# Substitutions in a minibinder against a Chitinophaga protein

The target is a carboxypeptidase regulatory-like domain-containing protein from Chitinophaga.

Target sequence: MIYQLLLTLLLLPAPPGKKVITGNIITDKPQTYSTAALQLLLKDKGKVVGKTVTDNQGNFTYSFPGSTPPQVDVLYSSLGISANAYLKTVDLTAASDTVRITLVLPAPVQQDAAGKTLCPKCNKSDETRVILNSGIAPKVTKIVEKNGKVTFSPIVGNIYYMGSCMGTTMDPGWHCNRDNIFF

Starting binder sequence: DYFDELGPEKKTEAELQKIIRGASRKFAKEKLPDGSPEELEEEARLLYAFMLIQARHLKKNRQ

All structures and binding effects here are computed predictions, with no experimental test behind them.

## Design 1

How does p.Glu5Ile + p.Phe50His compare with the starting binder, the first working design?

Result: It scores far below. Binder Glu5 lay against target Met166, and binder Phe50 against target Ala37 and Leu38. The variant has no reliable pose, and either substitution could be responsible.

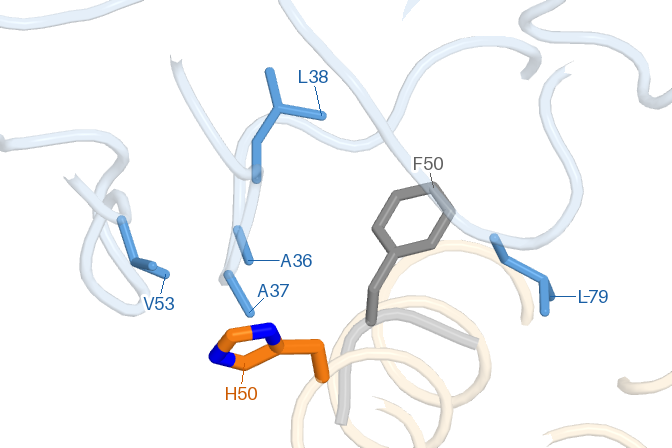
p.Phe50His near target Ala37, Leu38 and Leu79, with the old side chain gray, the new one orange and target residues blue. Each close-up shows one of several predicted models, with close polar atoms joined by dashes; the text follows the consensus of the predictions, so the two can differ.

## Design 2

What does p.Ile53Ala do in the binder's third helix?

Result: Predicted affinity is higher, and this becomes the working design. Alanine still touches target Ala36, while binder Phe50 trades target Ala37 for Met170. Although binder Asn61 loses its hydrogen bond to target Gln31, the smaller side chain may let the helix sit more comfortably.

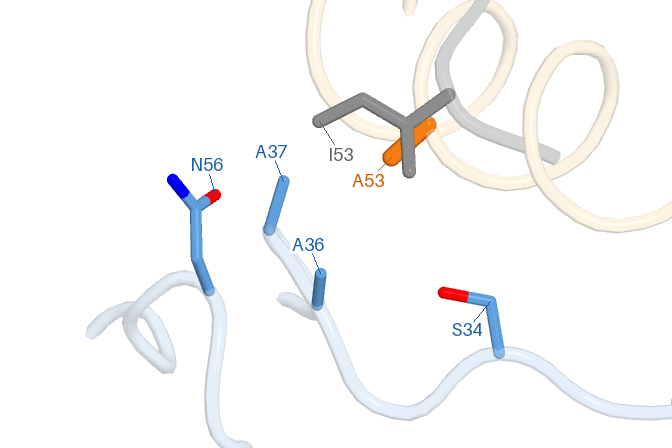
p.Ile53Ala beside target Ser34, Ala36 and Ala37.

## Design 3

What follows from p.Leu46Val + p.Ala53Gly?

Result: The predicted effect is strongly negative, with no dependable pose. Binder Leu46 grazed target Gln39, and binder Ala53 rested on target Ala36. Both replacements are smaller and less favorable in helices, so either may weaken the third helix.

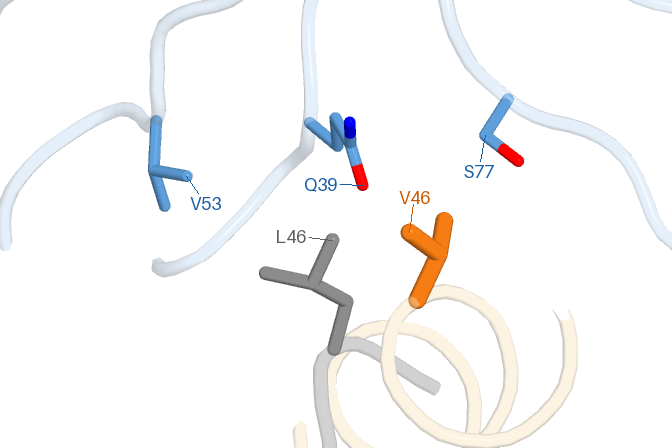
p.Leu46Val near target Gln39, Val53 and Ser77.

## Design 4

How does p.Glu30Lys + p.Phe50Glu fare?

Result: The modelled interface improves, and both substitutions join the working design. Binder Lys30 packs against target Ile81, which glutamate only brushed. Binder Glu50 keeps phenylalanine's contacts with target Leu38 and Leu79, exchanges Met170 for Ala37, and hydrogen-bonds to Tyr76, whose hydroxyl suits a carboxylate. Binder Glu43 and Leu46 also engage target Gln39. The credit cannot be divided.

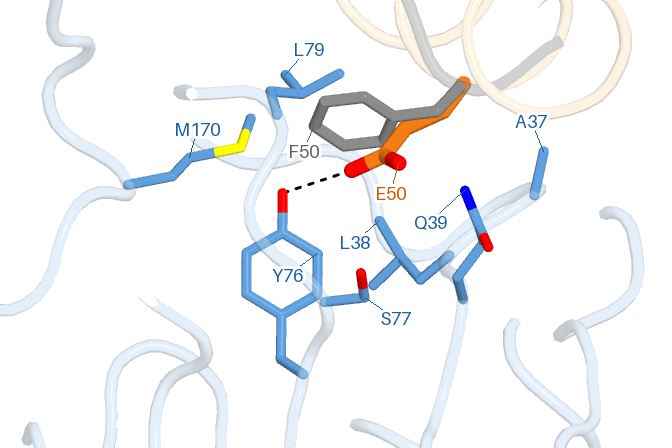
p.Phe50Glu among target Ala37, Leu38, Tyr76 and Leu79.

## Design 5

What happens with p.Ala49Pro in the third helix?

Result: It scores far below the working design. Like alanine, proline only skims target Ala37, but the binder shifts. Binder Lys31, Glu43 and Glu50 lose hydrogen bonds to target Ser78, Gln39 and Tyr76 respectively, which may explain the drop.

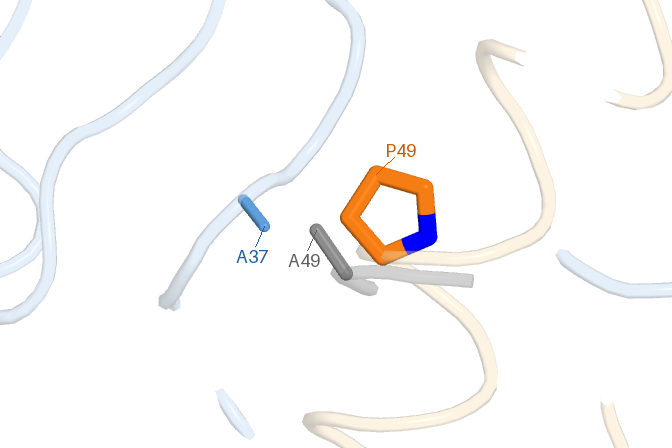
p.Ala49Pro beside target Ala37.

## Design 6

What about p.Arg45Lys + p.Ala49Pro?

Result: Predicted affinity is much lower. Neither residue at binder position 45 contacts the target consistently, and Pro49 hardly reaches target Ala37. The hydrogen bonds to target Ser78 and Gln39 again disappear.

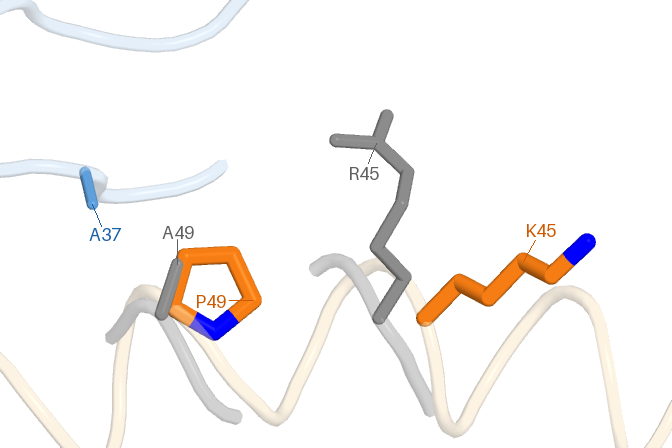
p.Arg45Lys and p.Ala49Pro, with target Ala37.

## Design 7

What is the effect of p.Asp1Thr + p.Tyr2Phe + p.Met51Phe?

Result: The modelled interface deteriorates sharply. Binder Thr1 touches target Thr169 without aspartate's hydrogen bonds, and Phe2 loses tyrosine's backbone bond to target Gly167. Binder Phe51 retains methionine's contact with target Leu79. A loosened N-terminus is a plausible cause, though no substitution is isolated.

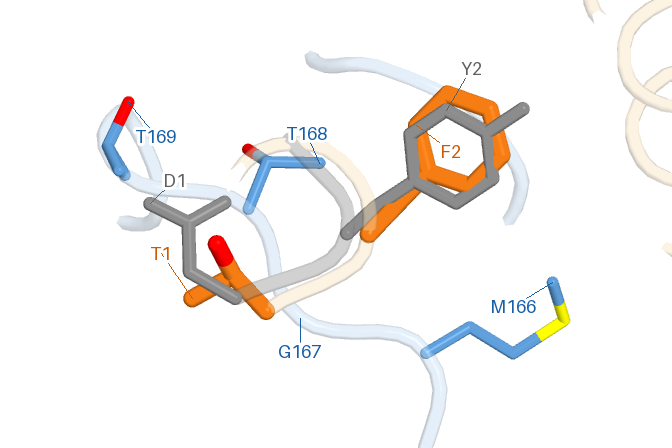
p.Asp1Thr and p.Tyr2Phe along target Met166 to Thr169.

## Design 8

How does p.Tyr2Lys fare in the first helix?

Result: The predicted effect is strongly negative, and no trustworthy pose emerges. Binder Tyr2 bonded to target Gly167 through its backbone. Lysine could do the same, so that contact alone does not explain the loss.

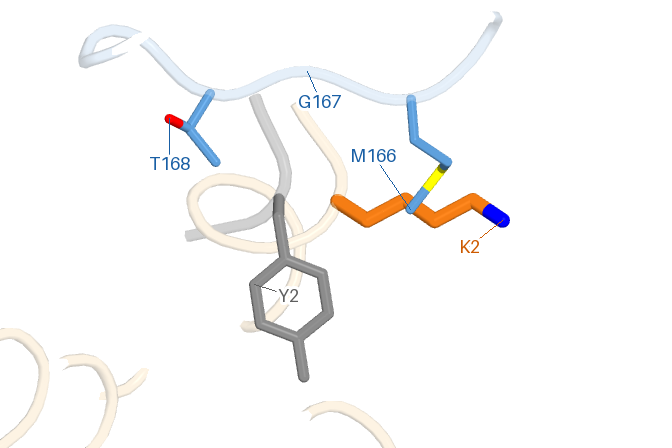
p.Tyr2Lys overlaid on the earlier pose, near target Met166, Gly167 and Thr168.

## Design 9

What does p.Gln54Arg do in the third helix?

Result: Predicted affinity falls steeply. Binder Gln54 hydrogen-bonded to the backbone of target Thr32 and Ser34. Arginine instead touches target Ser34 and Met170 and bonds to Thr168, while bonds to target Gly167, Ser78 and Tyr76 vanish elsewhere. Glutamine's shorter amide, both donor and acceptor, probably fits this backbone better.

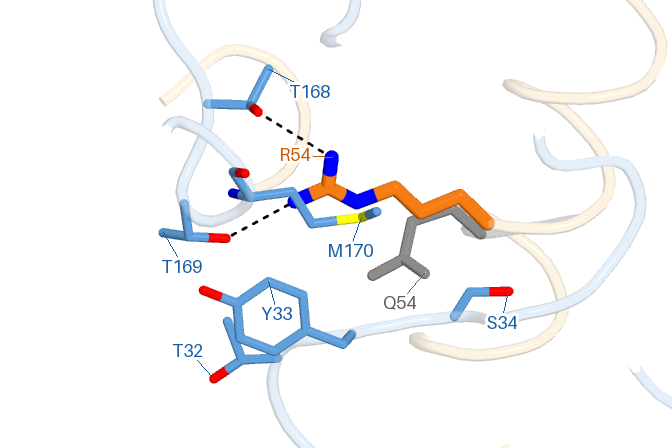
p.Gln54Arg near target Thr32, Ser34, Thr168 and Met170.

## Design 10

How does p.Glu13Asp + p.Ala49Pro compare?

Result: It scores far below the working design. Binder position 13 makes no lasting target contact before or after, and Pro49 only brushes target Ala37. Binder Phe27 gains target Thr168 and binder Asn61 loses its bond to target Gln31, which hardly explains so large a drop.

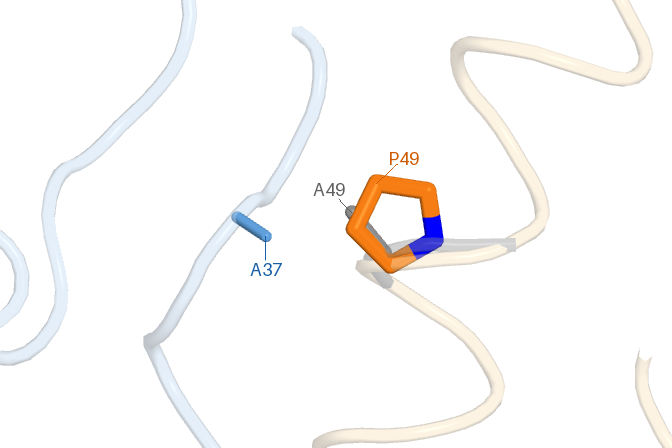
p.Ala49Pro next to target Ala37.

## Design 11

What comes of p.Ala49Asn + p.Ala53Gly?

Result: Predicted affinity is far lower, with no settled pose. The binder's alanines faced target Ala37 and Ala36. Asparagine and glycine both favor helices less, and glycine also removes the methyl that met target Ala36.

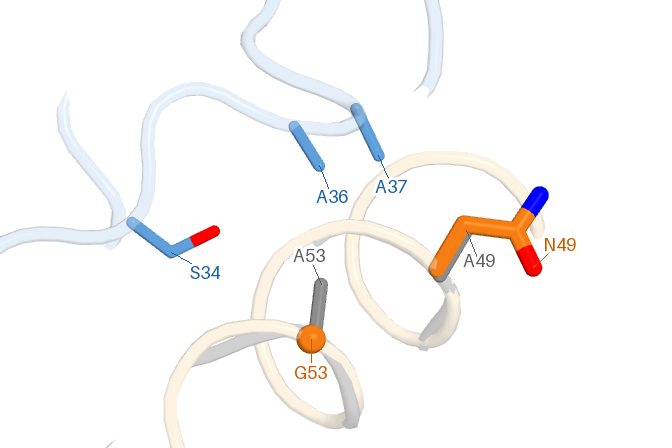
p.Ala49Asn and p.Ala53Gly overlaid on the earlier pose, near target Ala36 and Ala37.

## Design 12

How does p.Asp1Glu + p.Glu43Arg + p.Leu58Asp fare?

Result: The predicted effect is heavily negative, leaving the pose uncertain. Binder Asp1 and Glu43 hydrogen-bonded to target Thr169 and Gln39, and binder Leu58 rested on target Thr32. Longer reach, reversed charge or lost nonpolar packing could each contribute.

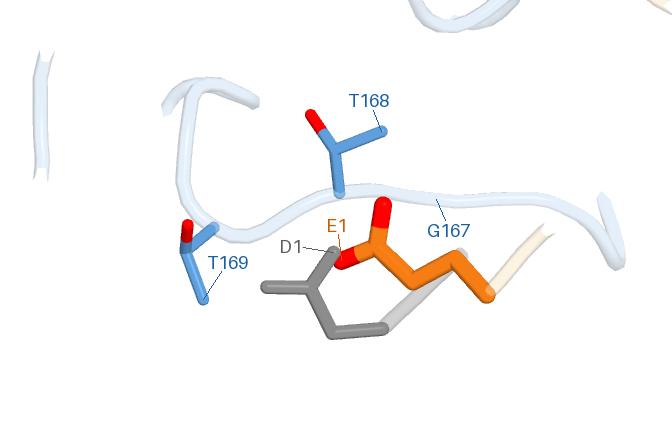
p.Asp1Glu overlaid on the earlier pose, near target Gly167, Thr168 and Thr169.

## Design 13

What follows from p.Lys31Leu + p.Glu43Asn?

Result: The modelled interface deteriorates severely, and no reliable pose remains. Binder Lys31 hydrogen-bonded to target Ser77 and the Ser78 backbone, which leucine's side chain cannot do. Binder Asn43 may also be too short to reach target Gln39 as glutamate did.

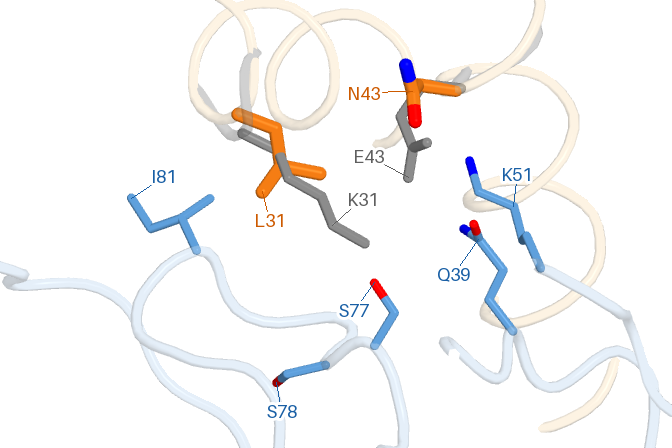
p.Lys31Leu and p.Glu43Asn overlaid on the earlier pose, near target Gln39, Ser77 and Ser78.

## Design 14

What happens with p.Gln54Phe + p.His57Asn + p.Leu58Met?

Result: It scores far below the working design and cannot be placed with confidence. Binder Gln54 and His57 bonded to the target backbone between Pro30 and Ser34, with binder Leu58 against target Thr32. Phenylalanine lacks glutamine's polar groups and asparagine lacks histidine's ring, so this grip probably suffers.

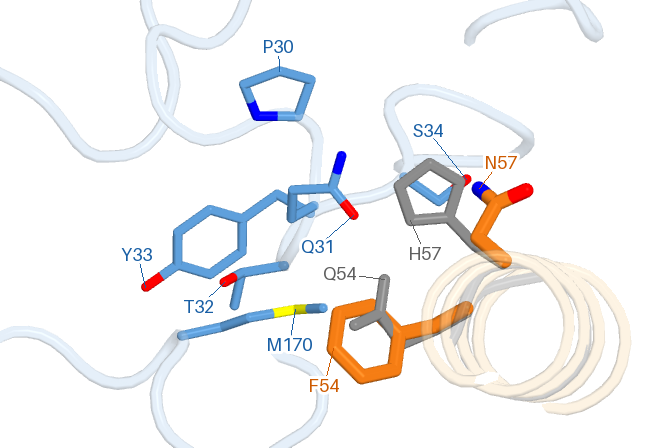
p.Gln54Phe and p.His57Asn overlaid on the earlier pose, along target Pro30 to Ser34.

## Design 15

How does p.Glu13Asp + p.Lys18Glu + p.Ala49Pro compare?

Result: Predicted affinity is higher, and all three enter the working design. Binder Pro49 now packs against target Ala37, binder Lys30 gains target Gly80 and Met166, and binder Lys31 gains target Ile81. Only p.Lys18Glu separates this from Design 10, yet neither position 18 nor 13 holds a steady target contact. The charge reversal presumably acts indirectly, in a way the contacts do not reveal.

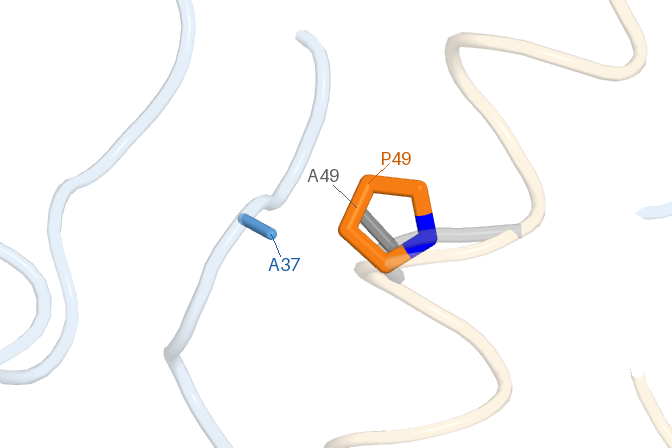
p.Ala49Pro with target Ala37.

## Design 16

What is the effect of p.Lys31Met + p.Asn61Ala?

Result: The predicted effect is strongly negative, with no convincing pose. Methionine lacks the amine with which binder Lys31 bonded to target Ser77 and Ser78, and alanine lacks the amide binder Asn61 offered the target Gln31 backbone. Either loss could matter.

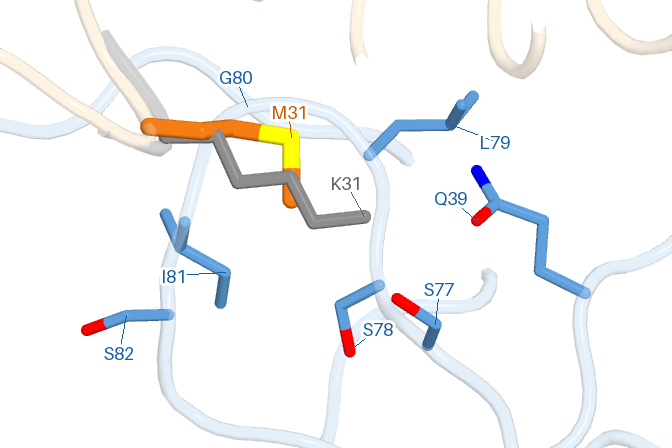
p.Lys31Met overlaid on the earlier pose, near target Ser77, Ser78 and Ile81.

## Design 17

What does p.Ala53Asp do?

Result: Predicted affinity drops sharply, and the pose becomes unreliable. Binder Ala53 lightly touched target Ser34 and Ala36. A larger, charged group is probably hard to accommodate beside these small, uncharged residues.

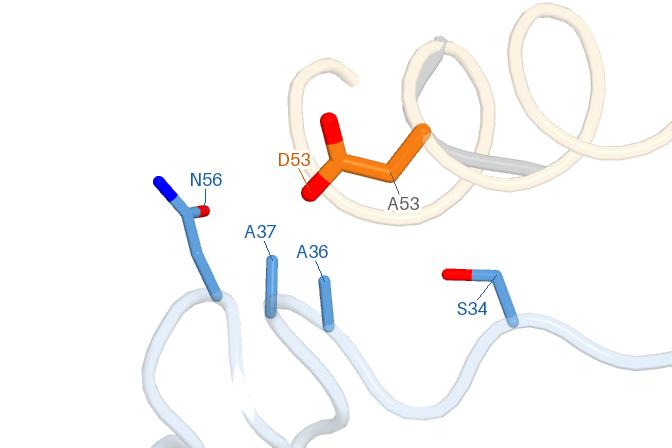
p.Ala53Asp overlaid on the earlier pose, near target Ser34 and Ala36.

## Design 18

How does p.Phe3Tyr + p.Ala53Val fare?

Result: It scores below the working design. Binder Tyr3 keeps phenylalanine's contacts with target Leu79 and Thr168, and Val53, like alanine, grazes target Ser34 and Ala36. Binder Pro49 and Glu50 lose packing on target Ala37 and Leu79 respectively. Valine's branching may nudge the helix, echoing isoleucine, but the added hydroxyl could also contribute.

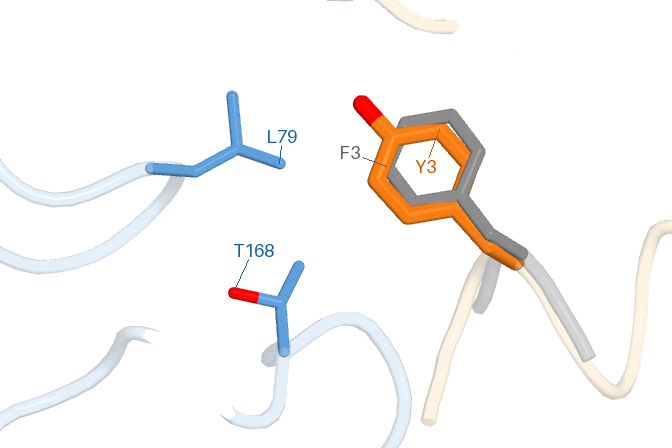
p.Phe3Tyr beside target Leu79 and Thr168.

## What the predictions favor

Design 15 is the best overall, with a confidently modelled interface and predicted affinity far above the start. It carries p.Glu13Asp + p.Lys18Glu + p.Glu30Lys + p.Ala49Pro + p.Phe50Glu + p.Ile53Ala.

Final binder sequence: DYFDELGPEKKTDAELQEIIRGASRKFAKKKLPDGSPEELEEEARLLYPEMLAQARHLKKNRQ

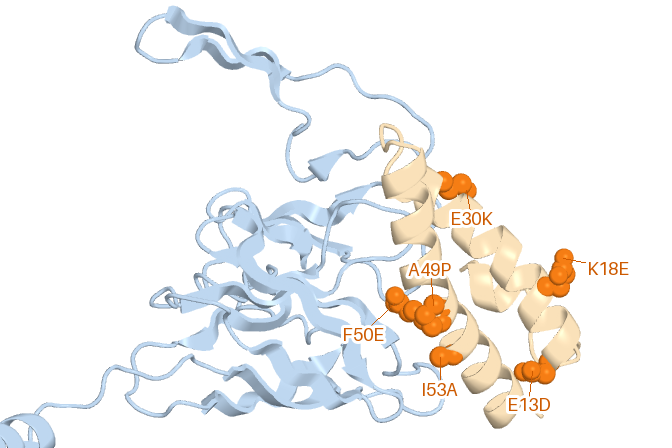
The final complex, with the target pale blue, the binder pale orange and substituted side chains as orange spheres.

The predictions favor hydrogen-bonding side chains facing the target's loops: binder Asp1 for target Thr169, Lys31 for target Ser77 and Ser78, and Gln54, His57 and Asn61 for the target backbone from Pro30 to Ser34. Binder Tyr2 adds a backbone bond to target Gly167. On the target's strands, Gln39 and Tyr76 pair with the carboxylates of binder Glu43 and Glu50.

Packing comes from binder Phe3, Phe27 and Met51 around target Leu79, binder Lys30 against target Gly80 and Met166, and binder Leu58 on target Thr32. At binder position 53, opposite target Ala36, alanine is favored over every alternative tried.

The clearest things to avoid in the binder are Lys2, Asp53 and Arg54, each strongly unfavorable alone. Nonpolar residues at 31 and glycine at 53 also look risky, though they appear only in combinations. Pro49 is favored only in the design that also carries Glu18, so the predictions do not support introducing it by itself.